# A nanobody against a Cyprinodontoidei C-type lectin domain

The binder covered a patch of the target made of one helix face, aromatic side chains on nearby strands, and loops with exposed backbone. The target was a C-type lectin domain-containing protein from Cyprinodontoidei, and the binder a 118-residue nanobody. All structures were modelled, so every binding effect below is a prediction rather than a measurement.

Target sequence: MAAGLVFTLVLGLSFGLWDGADAGCQLRAPTKLDCPAGWSWFERRCFVFVRYKKSWAAAEKYCLSLDSHLASYHSAEEYKFIRNLVHQATGKHTETWIGGYDSAQERTWFWSDGSKFMVTNWGPGEPNNGRGIEDCMDINIKGQDNVNDDDCAKKLPFICVIPV

Starting binder: EVQLVESGGGLVQPGGSLRLSCAASGYTSSILFMGWYRQAPGKGREFVAAINRGGNTQYADSVKGRFTISRDNSKNTVYLQMNSLRAEDTAVYYCAAFSLGDSAGRYWGQGTQVTVSS

Folding the sequences together gives this model.
Amino acid sequence: MAAGLVFTLVLGLSFGLWDGADAGCQLRAPTKLDCPAGWSWFERRCFVFVRYKKSWAAAEKYCLSLDSHLASYHSAEEYKFIRNLVHQATGKHTETWIGGYDSAQERTWFWSDGSKFMVTNWGPGEPNNGRGIEDCMDINIKGQDNVNDDDCAKKLPFICVIPV
Amino acid sequence: EVQLVESGGGLVQPGGSLRLSCAASGYTSSILFMGWYRQAPGKGREFVAAINRGGNTQYADSVKGRFTISRDNSKNTVYLQMNSLRAEDTAVYYCAAFSLGDSAGRYWGQGTQVTVSS
């Protein structure tokens, strides 16, 4: 069992964060040691699975309290990483909220973290009909290897993400 | 709770331009997106444009290339620049915001009338 080294960049006065630009002593690309303790690294982003079941909006608010957002993904490899993260945390492919929503225009999605949405790995018959503001994205419905839109009021565990 | 106030509607000739504004107030830190919808007489409300917190935009096909949504985050204001206006753009334009506040959901302004006629 290896203890992860938490590396915190200092910016401003409140948190004692290290300035990443202070690389004159140790100039390097970010690594998995730059993730907060308990978070998992993938390609300059840090992810955490949160087992508490919350509605989509409550899950995003929880992630915001950690200076993060519900997870987005931007490649098939990152999607697979997220799916494996859930499997490692729960022992199975547990149904889990991620950050997609289509509340602005039906079938046209945004990520809650504000990044550009380019996802195409929908499950069979998905996305299906949402009503009003309740079109939210989850993964692993019935354990399946795809994404689904679901009632945003459903209480599920979720994944938060921050960039490094 | 979020409150939205639209302005900038009016009467304009075909081919003309208008700029709509929507100012958000209240619990604005939880807003995920703001956008514009419109409702013509006898028709349902339809999507026009939206912008999220990261600046990504969506447009209805009927307005793409003619309308531009933008925002001023320091004032929680979004704008809809409407160019090359057509008679079919005549509608009440509603600002909307989706917020994660205590009552997560979509909030609406009272609307501003846009009339395109010669």

Numbering runs sequentially along each chain, not by an antibody scheme. At the start, the binder's CDR1 lay against target Trp56 and Tyr101, CDR2 against target Phe110, and CDR3 along the helix bearing target Ala57, Glu60 and Lys61. A script chose the mutations, all in the binder, and applied them to the parent sequence, the best design at the time.

## Mutant 1

With leucine in place of Ala50 and Phe98, alanine in place of Leu100 and proline in place of Gly101, the complex was likely far looser than the parent's. No reliable pose emerged. Leu100 had rested on the target helix, which alanine may have been too short to reach, while a larger residue 50 may have crowded target Phe110.

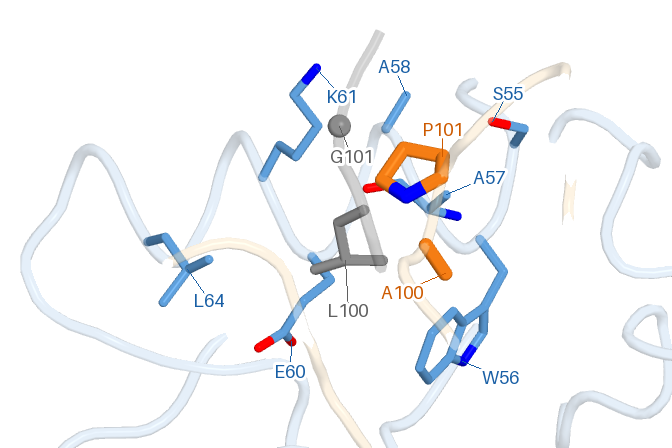
Ala100 and Pro101, laid onto the parent's pose near target Ala57, Glu60 and Lys61, with old side chains gray, new ones orange and target residues blue. The close-ups each come from a single predicted structure, whose polar contacts are dashed; the description keeps to bonds found in a majority of the models.

## Mutant 2

Tyrosine in place of Phe33, glycine in place of Asn56, glutamate in place of Phe98 and serine in place of Arg106 sent predicted affinity sharply down. The binder could not be placed with confidence. Asn56 and Arg106 had hydrogen-bonded to the backbone of target Gly114 and Ser103, respectively, and their shorter replacements plausibly could not.

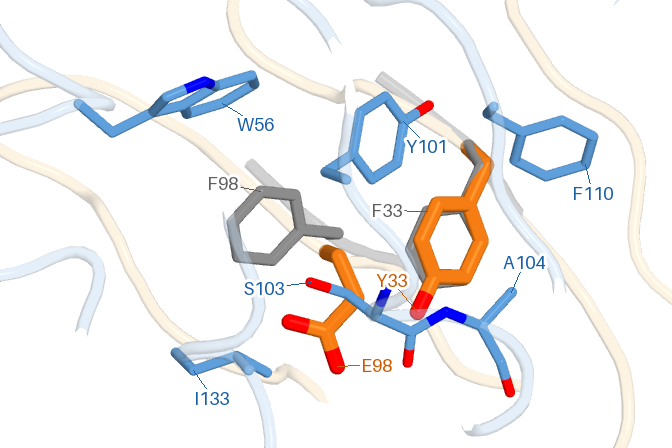
Tyr33 and Glu98, overlaid on the parent's pose near target Trp56, Tyr101 and Phe110.

## Mutant 3

Isoleucine in place of Phe33, phenylalanine in place of Asn52, histidine in place of Asn56 and glutamine in place of Gly101 were expected to weaken the complex greatly. The pose was uncertain. Residues 33 and 52 had both touched target Phe110, so a branched side chain and a new ring may have fitted poorly there.

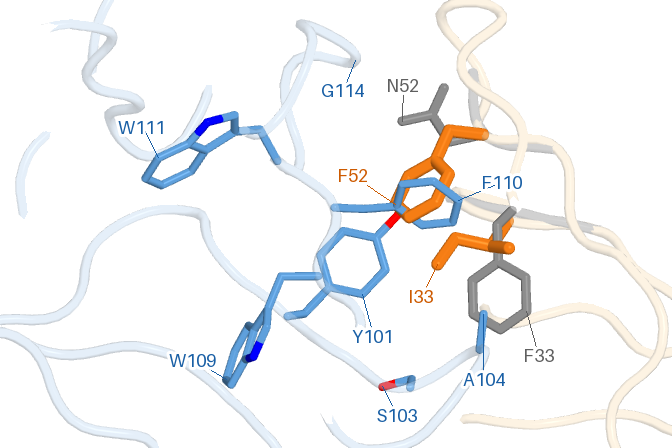
Phe52 and Ile33, overlaid on the parent's pose near target Tyr101 and Phe110.

## Mutant 4

With tryptophan in place of Leu100 and isoleucine in place of Arg106, the modelled grip loosened greatly. No dependable arrangement was found. Tryptophan may have suited the helix face less than leucine, and isoleucine's side chain could not donate arginine's hydrogen bond to target Ser103.

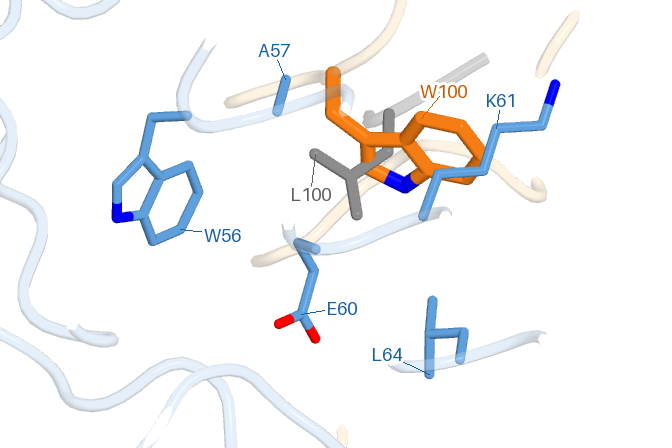
Trp100 beside target Ala57, Glu60 and Lys61.

## Mutant 5

The complex bearing histidine in place of Arg53 and phenylalanine in place of Leu100 was likely much looser than the parent's. Its geometry was unresolved. A ring at 100 may again have been the wrong shape, although changing Arg53, which had touched target His69, could also have mattered.

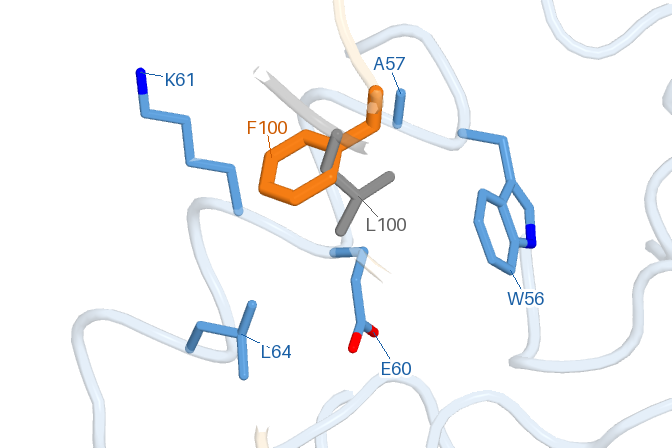
Phe100 beside target Ala57, Glu60 and Lys61.

## Mutant 6

For phenylalanine in place of Gly54 and glutamate in place of Arg106, predicted affinity fell steeply. No trustworthy pose resulted. Gly54 had only grazed target Gly114, but its flexibility may have served the CDR2 turn. Glutamate reversed the charge at 106 and removed a hydrogen-bond donor.

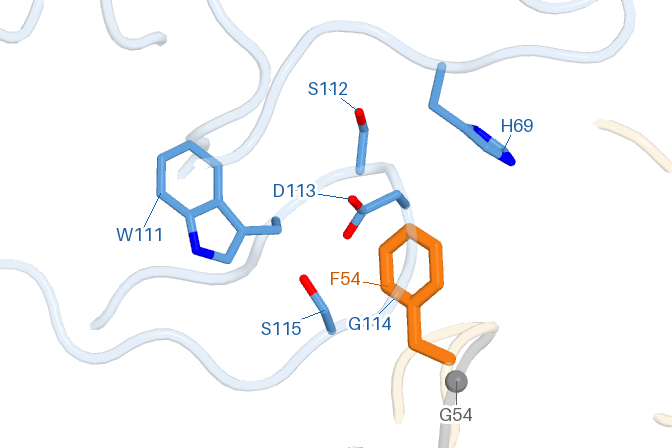
Phe54, overlaid on the parent's pose near target Ser112, Asp113 and Gly114.

## Mutant 7

Leucine in place of Phe33 and aspartate in place of Asn52 were expected to strengthen the complex. Leu33 kept the contacts with target Tyr101 and Phe110 while giving up target Ser103 and Ala104, and Asp52 still lay against Phe110. Binder Phe98 now packed against target Tyr101, perhaps because the smaller residue 33 let the surfaces settle closer.

The gain came although binder Arg53 left target His69 and binder Gln58 lost its hydrogen bonds to the backbone of target Thr108 and Trp109. Neither mutation was tested alone, and both entered the parent sequence.

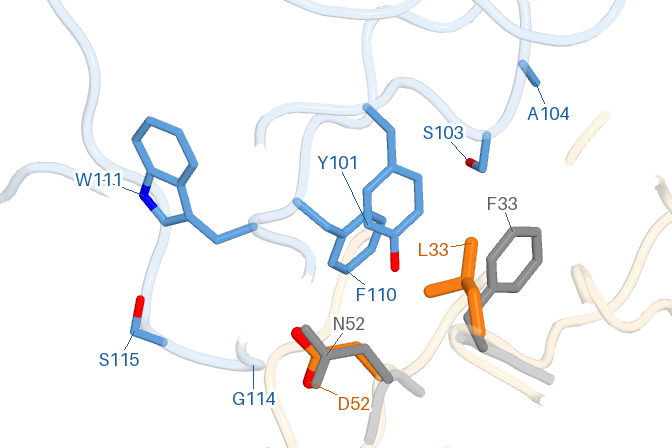
Leu33 and Asp52 beside target Tyr101 and Phe110.

## Mutant 8

With arginine in place of Phe98 and methionine in place of Leu100, the predicted grip slackened considerably. Arg98 traded packing against target Trp56 and Tyr101 for a hydrogen bond to the backbone of target Asp102. Met100 kept target Glu60 and reached Leu64, but left Ala57 and Lys61.

Binder Ala50 and Gln58 also came off target Phe110, and the backbone bond from binder Gly101 to target Lys61 disappeared. The new polar contact apparently did not repay such widespread losses.

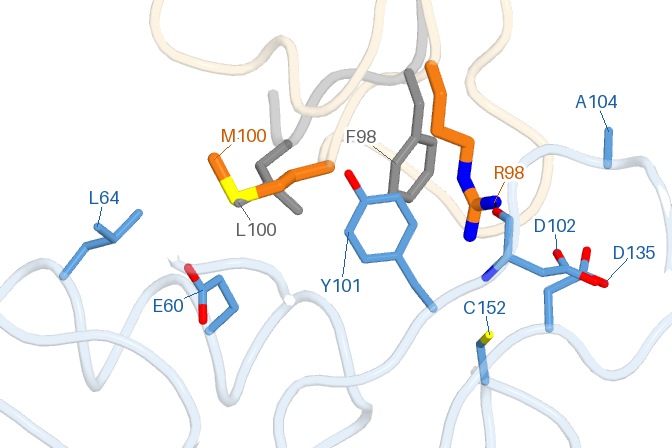
Met100 and Arg98 with target Glu60, Leu64, Tyr101 and Asp102.

## Mutant 9

With tyrosine in place of Asp52 and serine in place of Gln58, the complex was likely far looser than the parent's. The model settled on no clear pose. Both original residues had bordered target Phe110, where tyrosine may have been too bulky and serine too short.

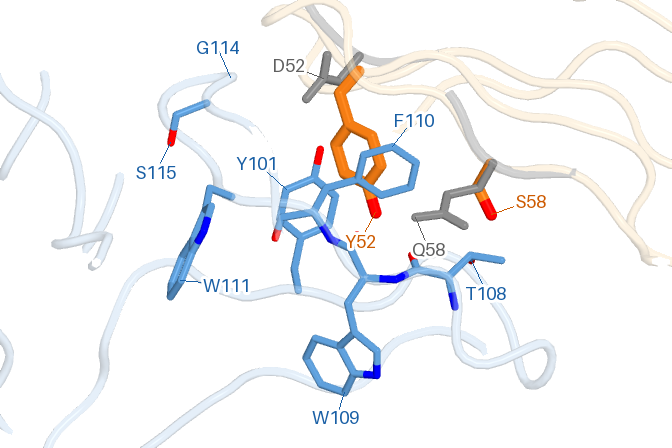
Tyr52 and Ser58, overlaid on the parent's pose near target Thr108 and Phe110.

## Mutant 10

Tyrosine in place of Asp52 and leucine in place of Asn56 brought predicted affinity far down. Placement was again uncertain. Leucine resembles asparagine in size but lacks the amide that had bonded to the backbone of target Gly114 and Ser115. Tyr52, shared with the previous mutant, was also a suspect.

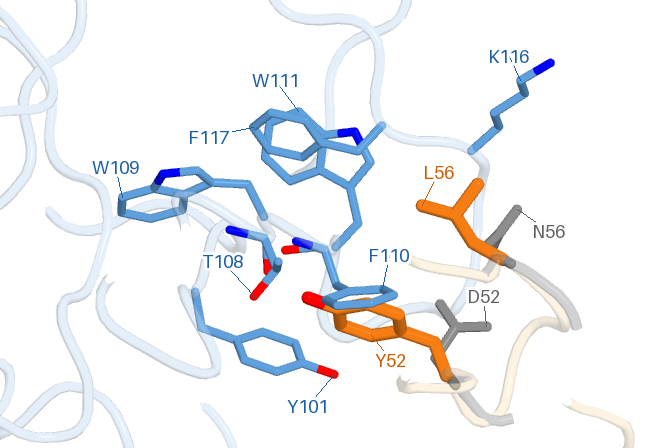
Tyr52 and Leu56, overlaid on the parent's pose near target Phe110 and Lys116.

## Mutant 11

Asparagine in place of Leu32 and serine in place of Asp52 were expected to weaken binding substantially. No convincing complex formed in the model. Leu32 had covered target Trp56 and Tyr101, rings that a polar amide probably suited less well. With serine also present, bulk could not explain every setback involving position 52.

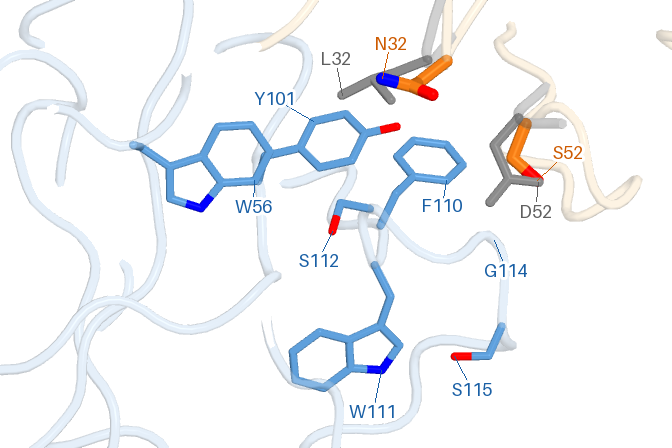
Asn32 and Ser52, overlaid on the parent's pose near target Trp56, Tyr101 and Phe110.

## Mutant 12

With lysine in place of Gln58, aspartate in place of Ser103, glycine in place of Ala104 and lysine in place of Arg106, the modelled grip tightened. Lys58 preserved the packing against target Thr108 and Phe110, presumably through its long aliphatic stem. Binder Asp103 accepted a hydrogen bond from target Ser55, where serine had made no stable contact.

Gly104, like the alanine before it, only brushed target Ala57, and Lys106 lost arginine's bond to target Ser103. The new Asp103 bond was a plausible but unisolated source of the gain. All four mutations were carried forward.

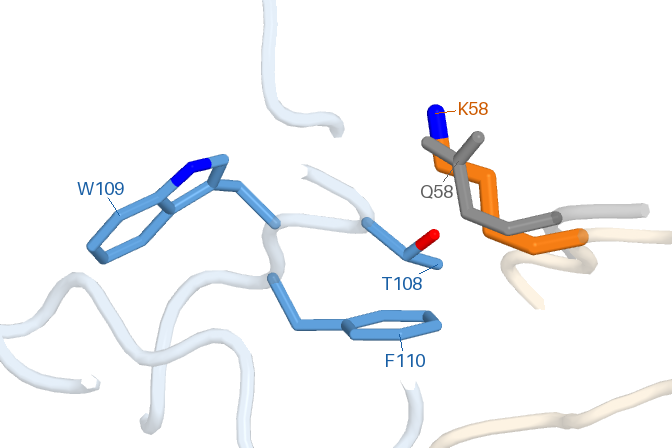
Lys58 beside target Thr108, Trp109 and Phe110.

## Mutant 13

The complex with leucine in place of Asp52 and Gly104, and tyrosine in place of Phe98 and Gly101, was likely much looser than the parent's. It lacked a credible pose. Leu52 removed a polar group beside target Phe110, and replacing two glycines may have reshaped CDR3.

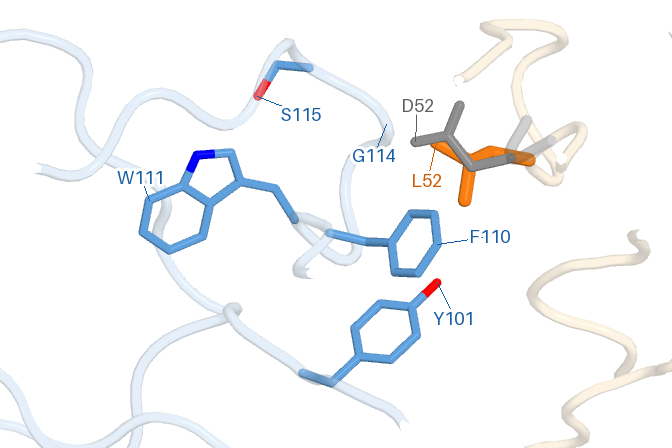
Leu52 beside target Phe110, Gly114 and Ser115.

## Mutant 14

For threonine in place of Asn56 and isoleucine in place of Asp102, predicted affinity dropped heavily. Thr56 kept the hydrogen bond to the backbone of target Gly114 but lost the one to Ser115, along with the packing against Phe110. Ile102 made no lasting contact, where aspartate had skimmed target Lys61. Threonine seemed unable to fill asparagine's whole role, though losing a negative charge near Lys61 may also have hurt.

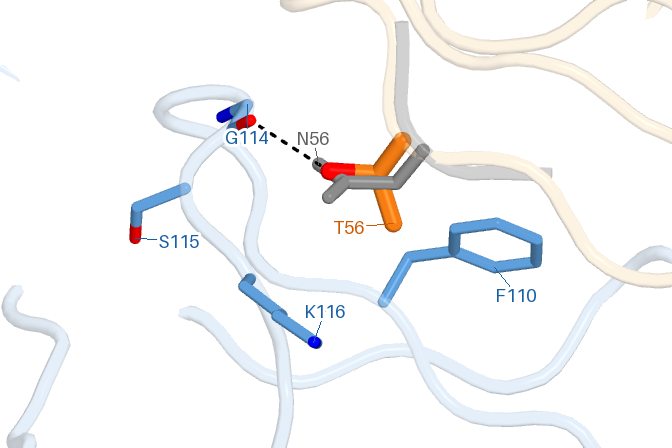
Thr56 beside target Phe110, Gly114 and Ser115.

## Mutant 15

Phenylalanine in place of Leu32 and glutamine in place of Asn56 were expected to weaken the complex markedly. The pose could not be trusted. Both kept the original chemistry at a larger size, suggesting that the fit at target Trp56 and Tyr101, at the Gly114 loop, or at both depended on exact shape.

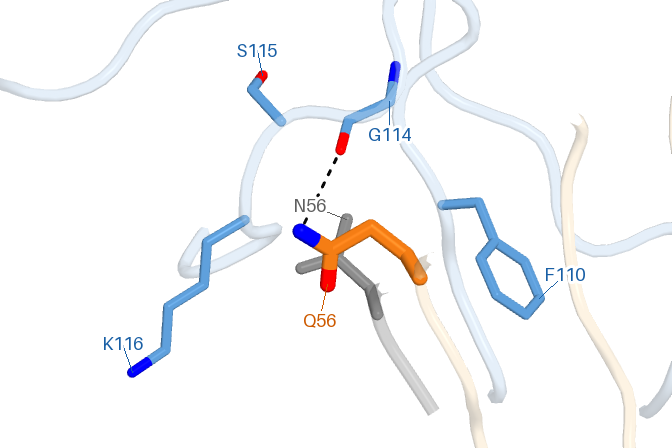
Gln56 beside target Phe110, Gly114 and Ser115.

## Mutant 16

With tryptophan in place of Leu32, methionine in place of Leu33, valine in place of Asn56 and isoleucine in place of Lys58, the computed grip became far looser. No firm pose was obtained. All four positions had touched the target's aromatic patch, and valine could not reproduce the Asn56 hydrogen bonds. A greasier surface was evidently not enough.

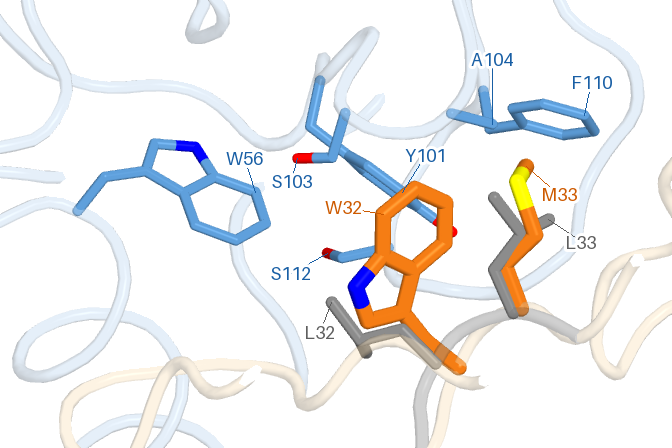
Trp32 and Met33, overlaid on the parent's pose near target Trp56, Tyr101 and Phe110.

## Mutant 17

With isoleucine in place of Gly101 and lysine in place of Gly105, the complex was likely tighter than the parent's. Neither new residue touched the target consistently, although binder Phe47, in the framework, gained contact with target Thr108. The contacts did not clearly explain the gain; a less flexible CDR3 was one possibility. Both mutations were kept.

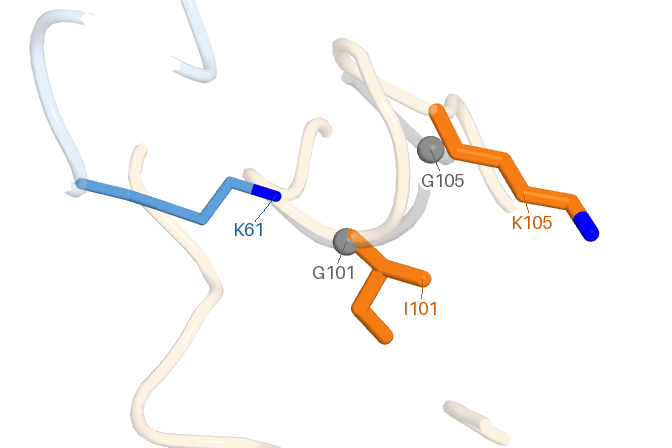
The Ile101 and Lys105 mutations, with target Lys61.

## The final design

Mutant 17 was the best overall, with a confidently modelled interface and far better predicted binding than the start. It carried Leu33, Asp52, Lys58, Ile101, Asp103, Gly104, Lys105 and Lys106.

Final binder: EVQLVESGGGLVQPGGSLRLSCAASGYTSSILLMGWYRQAPGKGREFVAAIDRGGNTKYADSVKGRFTISRDNSKNTVYLQMNSLRAEDTAVYYCAAFSLIDDGKKYWGQGTQVTVSS

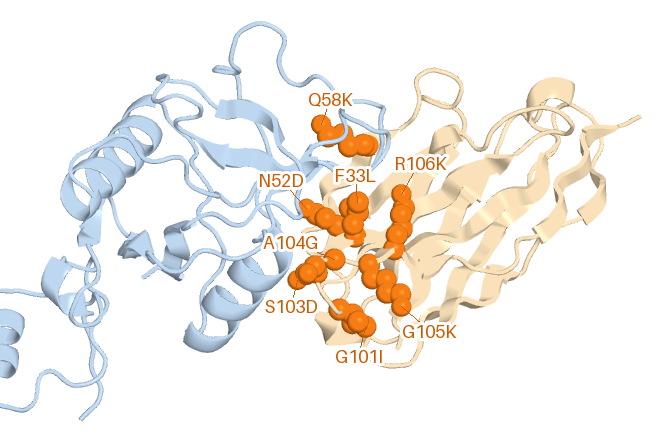
The final complex, with the target pale blue, the binder pale orange and side chains that differ from the start as orange spheres.

## What the predictions favored

Every mutant combined several mutations, so preferences at single positions remained inferences.

The target's aromatic patch favored moderately sized hydrophobic partners: binder Leu32 on Trp56 and Tyr101, Leu33 between Tyr101 and Phe110, and Phe98 on Tyr101. Binder Ala50, Asp52 and Lys58 surrounded target Phe110. On the helix, binder Leu100 spanned target Ala57, Glu60 and Lys61, with binder backbone also bonding to Lys61.

The target's loops favored polar groups of the right reach. Binder Asn56 bonded to the backbone of target Gly114 and Ser115, and binder Asp103 to target Ser55. In the final model, binder Tyr37 and Lys106 both bonded to the backbone of target Ser103, Lys106 formed a salt bridge with target Glu134, and binder Phe47 covered target Ala104, Glu106 and Thr108.

The predictions argued against replacing binder Leu32, Asn56, Phe98 or Leu100, placing bulky side chains at 52, or removing the positive charge at 106, since every mutant that did so fared far worse. They favored modest adjustments around target Phe110 and left more freedom in CDR3 beyond Leu100.